# Fitting a helical minibinder to a NIPSNAP protein

A tyrosine on a beta strand, offering both an aromatic ring and a hydroxyl group, is the landmark of this site on a bacterial NIPSNAP family protein. The rest of that strand and the neighbouring helices add a mixture of charged and nonpolar side chains.

The target sequence: MVTCYLKYVIDPYKLNEFEEYGKMWIRLVNKLGGTHQGYFLPHEGANNIAYALFTFPSLAAYEEYRVKMALDAECQEAYKFAEETKCILSYERSFMRPIFE

The starting minibinder, 87 residues long: GDESEADREEVRAIAFFLLMQLEDRLMRLARAAGEKNPLEFEFALMELYAEIHKILKDGPGGDASDIIDEAREAMEDFAADFLRKLQ

This is the structural model for those sequences.
Amino acid sequence: MVTCYLKYVIDPYKLNEFEEYGKMWIRLVNKLGGTHQGYFLPHEGANNIAYALFTFPSLAAYEEYRVKMALDAECQEAYKFAEETKCILSYERSFMRPIFE
Amino acid sequence: GDESEADREEVRAIAFFLLMQLEDRLMRLARAAGEKNPLEFEFALMELYAEIHKILKDGPGGDASDIIDEAREAMEDFAADFLRKLQ
Repeated sequence: MVTCYLKYVIDPYKLNEFEEYGKMWIRLVNKLGGTHQGYFLPHEGANNIAYALFTFPSLAAYEEYRVKMALDAECQEAYKFAEETKCILSYERSFMRPIFE
Repeated sequence: GDESEADREEVRAIAFFLLMQLEDRLMRLARAAGEKNPLEFEFALMELYAEIHKILKDGPGGDASDIIDEAREAMEDFAADFLRKLQ
């Protein structure tokens, strides 16, 4: 089991656009075989940092997800939305071993 | 069971582990270089993932090391091209 951890630097003037982007990906990750654990937007503290986490049963499942998303029209539209709005200034992606009870 | 299927699954895991390591390193370099369109990197990665998938599925039949070497070469070519574009 592997968790994809994303840290986003976002444009604080475009938090609404980033929220829409996150809602798209919650659905899309779940559609394509992942388990999305949520997007976490600024509330108190820094106004330009957000996080997302989603989990796959294996690295092989993550690979299948990446191939599927590259061919999925809705995923392409979501990336185009982020590109057009420029709500994402940068991001980091890491893979972590989750612990659950 | 088939040993050939287990070997292919292991080759796939090795290839995608290498791809994820490359992705992480190139992302860090792009940030350090002041990349202004981070989704351009993501679009390029989509193409690399598709190329690696094709190598693992339709690549030269035979030795697992030949398949891994072809995947590594594709990743190295991608990295060289990406680094050139950062300059």

Every structure and binding effect here comes from computation, with nothing measured at the bench. Each variant is built on the best design so far, called the baseline, and compared with it.

## Along the binder's second helix

Is the target predicted to be bound less tightly after E42Q? Yes, less tightly. The mutation replaces a negative charge on helix 2 with a neutral amide. Neither the starting design nor the variant can be placed reliably on the target, so there are no contacts to explain the loss.

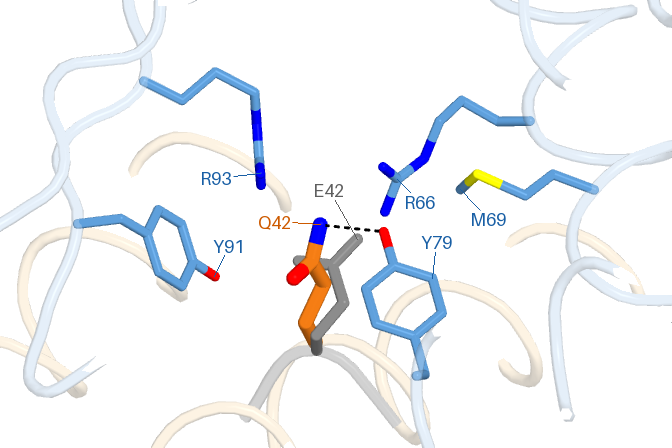
Binder mutation E42Q near target R66, Y79, Y91 and R93, with the old side chain gray, the new one orange and target residues blue. Each close-up shows one of several predicted models, with close polar atoms joined by dashes; the text goes by what most predictions agree on, which may be fewer bonds.

Does P38S do anything to predicted binding? Not really, it is about neutral. With serine in place of proline at the start of helix 2, the binder's position remains uncertain, and the baseline stays as it is.

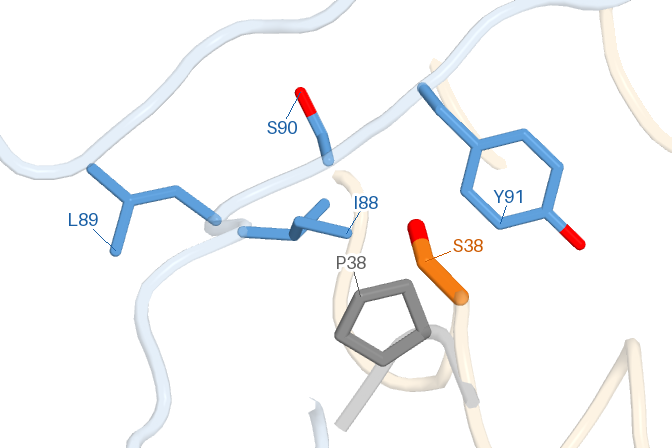
Binder mutation P38S beside target I88, L89, S90 and Y91.

How should Y49F rank against the baseline in modelled binding? Below it. This helix 2 residue keeps its ring and loses its hydroxyl, but without a trustworthy complex for either design, the cause is unclear.

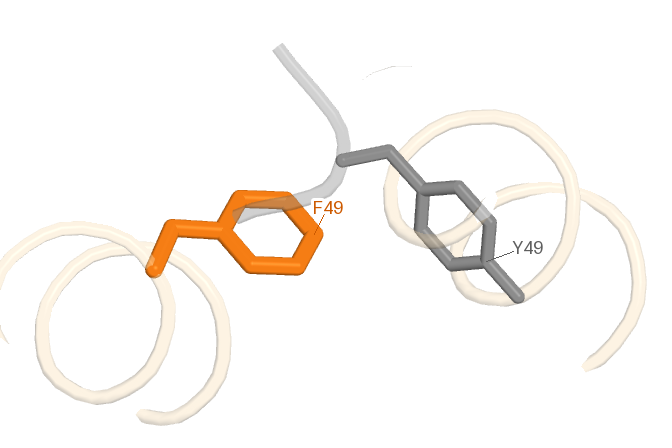
Binder mutation Y49F, with the old binder laid onto the new pose and no target residue near enough to draw.

Is P38V+M46N tolerated without loss of predicted affinity? Yes, and it even improves. The binder now takes up a definite position, with its V38 against target Y91, while its N46 hydrogen-bonds to target R66 and touches A70.

Valine offers a nonpolar surface to the ring, and asparagine can accept a hydrogen bond from arginine far more readily than methionine can. Either could account for the gain, and both enter the baseline.

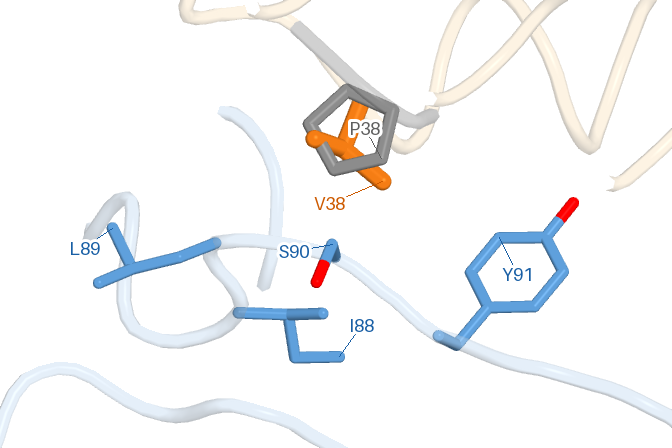
Binder mutation P38V beside target I88, L89, S90 and Y91.

Will L39I loosen the predicted hold on the target? No, it tightens it greatly. The binder's leucine already rests against target Y79 and A82, and isoleucine keeps both contacts while also reaching E83. The two side chains are the same size but branch at different points, so a better fit to this target helix is the likely explanation. L39I is carried forward.

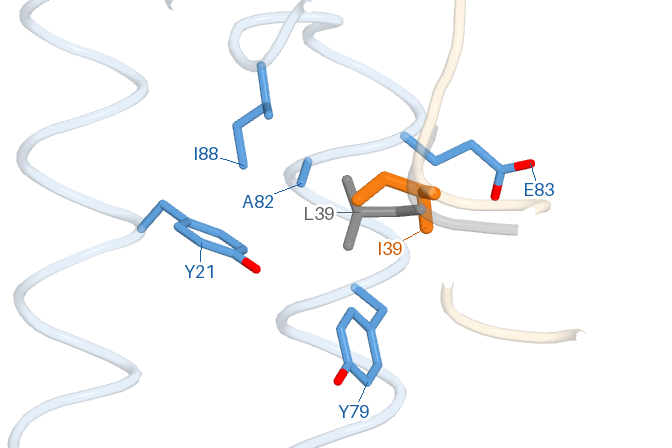
Binder mutation L39I among target Y79, A82, E83 and I88.

On this new baseline, does Y49F affect computed binding at all? Yes, it weakens it sharply. Binder Y49 lies against target Y62 and R66, and with phenylalanine there the binder no longer has a reliable placement. The hydroxyl may suit these partly polar neighbours, although no specific hydrogen bond is seen. The tyrosine stays.

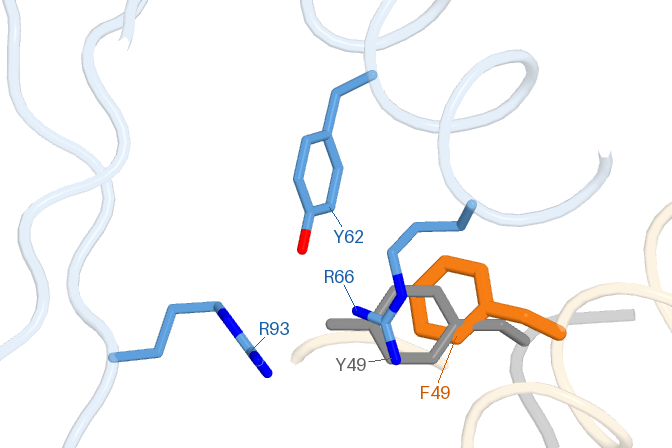
Binder mutation Y49F near target Y62, R66 and R93.

## The target's strand and the helix beside it

Where does E23D+R31Y stand against the baseline in predicted binding? Far below it. On the binder's first helix, E23 forms a salt bridge with target R93, while R31 touches target L89 and hydrogen-bonds to its backbone. After the mutations, the whole binding position becomes uncertain.

Aspartate may be too short for the bridge, and tyrosine may be a poor substitute for arginine's flexible hydrogen-bond donor. Their effects cannot be separated, and neither is kept.

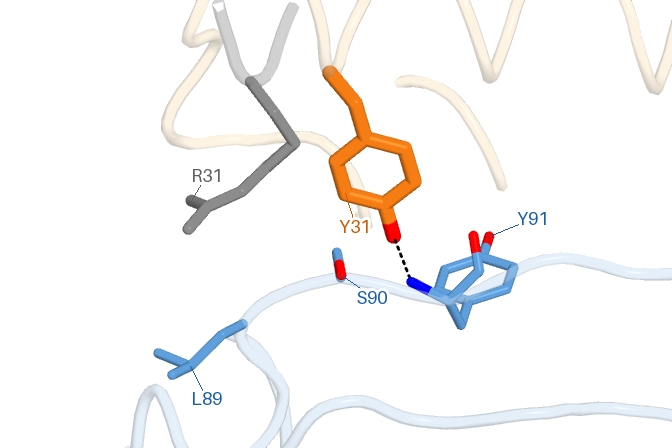
Binder mutation R31Y beside target L89, S90 and Y91.

Can the binder take F17R+F43K without losing predicted affinity? Yes, and it gains a great deal. On helix 2, K43 preserves phenylalanine's contact with target Y79 and adds a salt bridge to E83, although binder V38 loses touch with target S90. Lysine plausibly suits this spot because its carbon chain can lie on the ring while its charged tip meets the acid.

Position 17, on helix 1, makes no lasting target contact before or after, but an indirect contribution remains possible. Both mutations join the baseline.

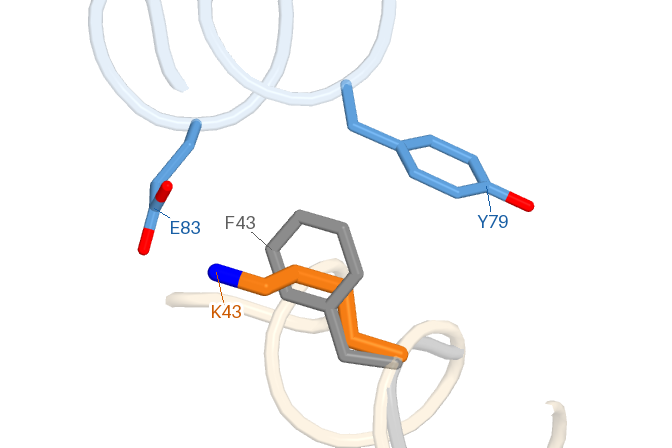
Binder mutation F43K next to target Y79 and E83.

Should we expect looser binding after F41L+S65A? No, it is predicted to be about equally tight. Binder F41 leans on target Y91, which leucine only grazes, and position 65 on helix 3 has no consistent target partner in either form.

Meanwhile, binder V38 regains target S90, and binder D24 is no longer close to the similarly charged target E92. These small changes may cancel out. The baseline is unchanged.

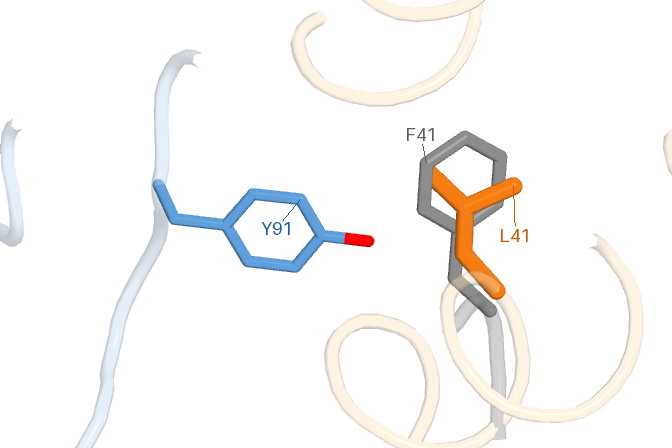
Binder mutation F41L next to target Y91.

Does M20I+E42Q make any difference to modelled binding? Yes, it weakens it greatly. Binder M20, on helix 1, stretches across target R93, S94 and F95, whereas isoleucine reaches only F95. Binder E42 forms salt bridges to target R66 and R93 and a hydrogen bond to Y91. Glutamine loses these, though it still sits against Y79 and Y91.

Binder E23 picks up contacts with target Y91 and R93, including a hydrogen bond to the tyrosine, apparently without making up the difference. Either mutation could be costly, and both are dropped.

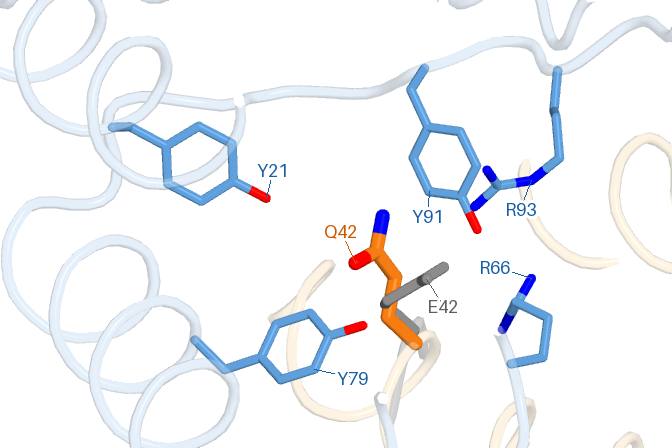
Binder mutation E42Q among target R66, Y79, Y91 and R93.

## The binder's loop and its flanking helices

How does N37R+N46S rank in computed binding? Far below the baseline. In the binder's loop, N37 touches target E83, but arginine finds no steady partner despite its complementary charge. On helix 2, serine retains the hydrogen bond to target R66 and gives up the contact with A70. Lost packing at either position may be responsible, so both asparagines remain.

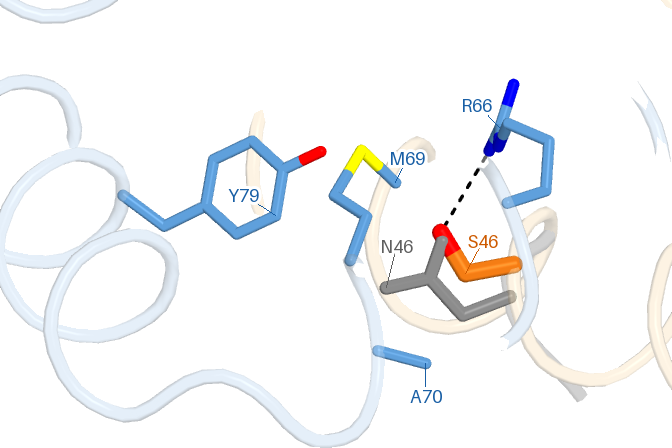
Binder mutation N46S near target R66, M69, A70 and Y79.

Is M27L+L56K tolerated with predicted affinity intact? No, much is lost. Binder M27, on helix 1, covers target S90 and Y91, while leucine keeps only Y91. Contacts from binder M20 to target R93 and from binder F41 to target Y91 also disappear.

On helix 2, K56 gains a salt bridge with target E63, which leucine hardly reached. One reading is that the new charge pair cannot pay for poorer packing along the strand, though neither mutation is tested alone. The pair is discarded.

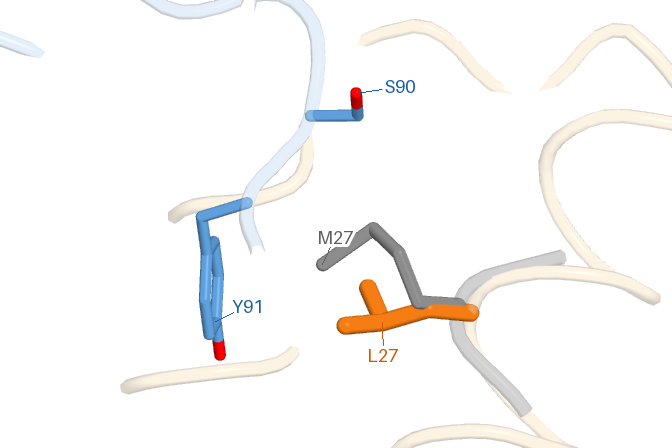
Binder mutation M27L beside target S90 and Y91.

Will Y49F, made on the present baseline, bind the target less tightly in the model? Yes, less tightly. This time the complex stays well defined: the ring remains on target R66 but exchanges Y62 for E63, and binder E23 gains contacts with target Y91 and R93. The hydroxyl may help seat the ring, which would fit the preference for tyrosine in the earlier backgrounds. Y49 is retained.

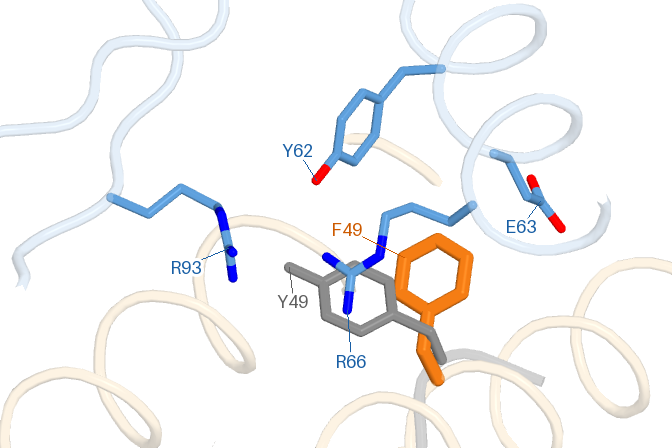
Binder mutation Y49F near target Y62, E63, R66 and R93.

Does M27Y+R31I change predicted binding at all? Yes, it weakens it severely. Binder Y27 touches target Y91 and hydrogen-bonds to its backbone, but lacks methionine's contact with S90. Binder I31 only brushes target S90, losing arginine's packing and its hydrogen bond to the L89 backbone.

Elsewhere on helix 1, R12 leaves target L59, and M20 trades target R93 for L59. Long, flexible side chains may fit this strand better than a bulky ring or a short branch. Neither mutation is adopted.

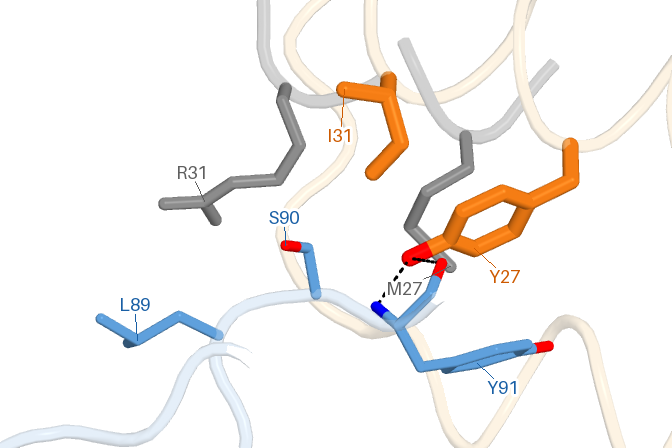
Binder mutations M27Y+R31I beside target L89, S90 and Y91.

Where should K36T rank in expected binding? About level with the baseline. The lysine in the binder's loop has no persistent target contact, and threonine merely skims target I88. Little seems to be gained or lost, and K36 stays.

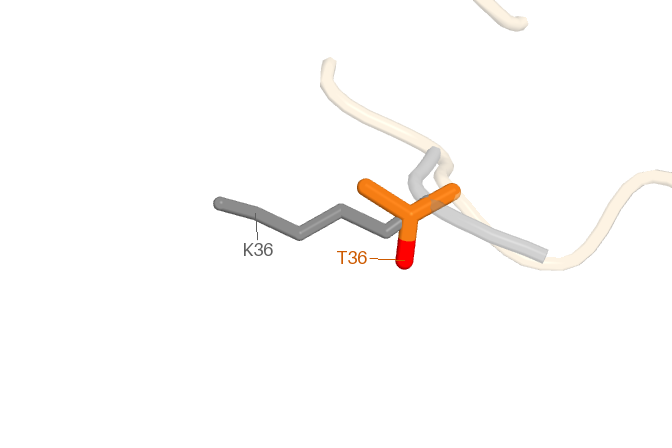
Binder mutation K36T, with no target residue close enough to draw.

Is E42Q on its own tolerated by this baseline without loss of predicted affinity? No, the loss is large. Glutamine again rests against target Y79 and Y91 but lacks the salt bridges to R66 and R93 and the hydrogen bond to Y91. Binder E23 bonds to that tyrosine instead, without rescuing the variant.

Because glutamine and glutamate are so close in shape, charge is probably what matters. E42Q alone is therefore enough to cause a large drop like that of M20I+E42Q, which leaves the effect of M20I unknown. E42 is kept.

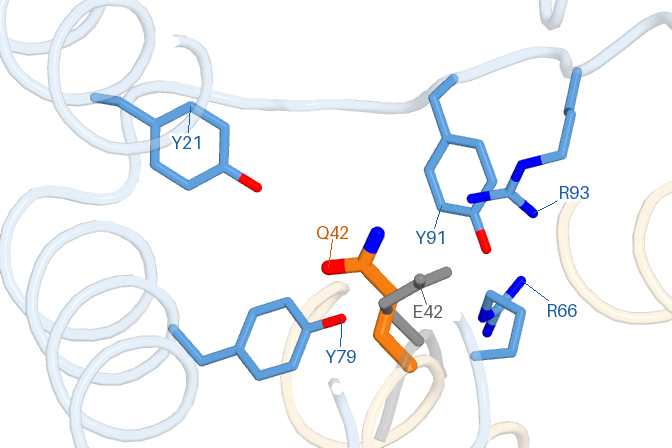
Binder mutation E42Q with target Y21, R66, Y79, Y91 and R93.

## The interface as a whole

The best design carries F17R+P38V+L39I+F43K+M46N. It has a confidently modelled interface and is predicted to bind far better than the starting design.

Its sequence: GDESEADREEVRAIAFRLLMQLEDRLMRLARAAGEKNVIEFEKALNELYAEIHKILKDGPGGDASDIIDEAREAMEDFAADFLRKLQ

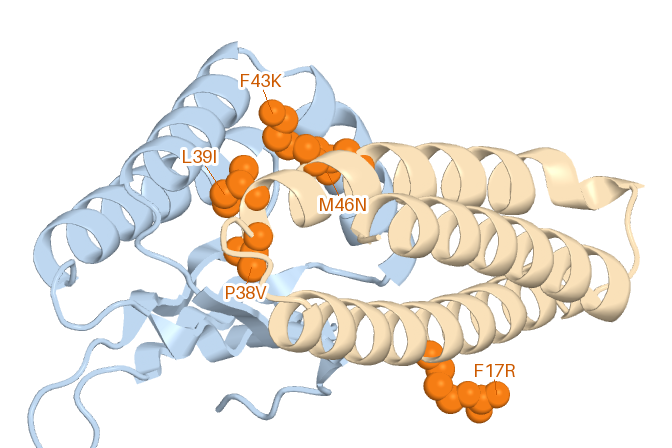
The final complex, with the target pale blue, the binder pale orange and the side chains that differ from the start as orange spheres.

The clearest preferences come from single mutations on the binder's second helix. The predictions favor a negatively charged glutamate at 42 between target R66 and R93, isoleucine at 39 against target Y79, A82 and E83, and tyrosine at 49 beside target Y62 and R66.

Paired mutations give less certain support to a small nonpolar valine at binder position 38, which ends up against target I88 and L89, an asparagine at 46 that reaches target R66 and A70, and a lysine at 43 that meets target Y79 and E83. Along the target's strand, the favored design uses long side chains from helix 1: M20 and M27 for packing, E23 for a salt bridge and R31 for a backbone hydrogen bond.

Binder positions 36, 41 and 65 appear tolerant of the replacements tried. The predictions argue against neutralizing E42, removing the hydroxyl of Y49, or giving up established contacts along the strand for a new salt bridge or hydrogen bond.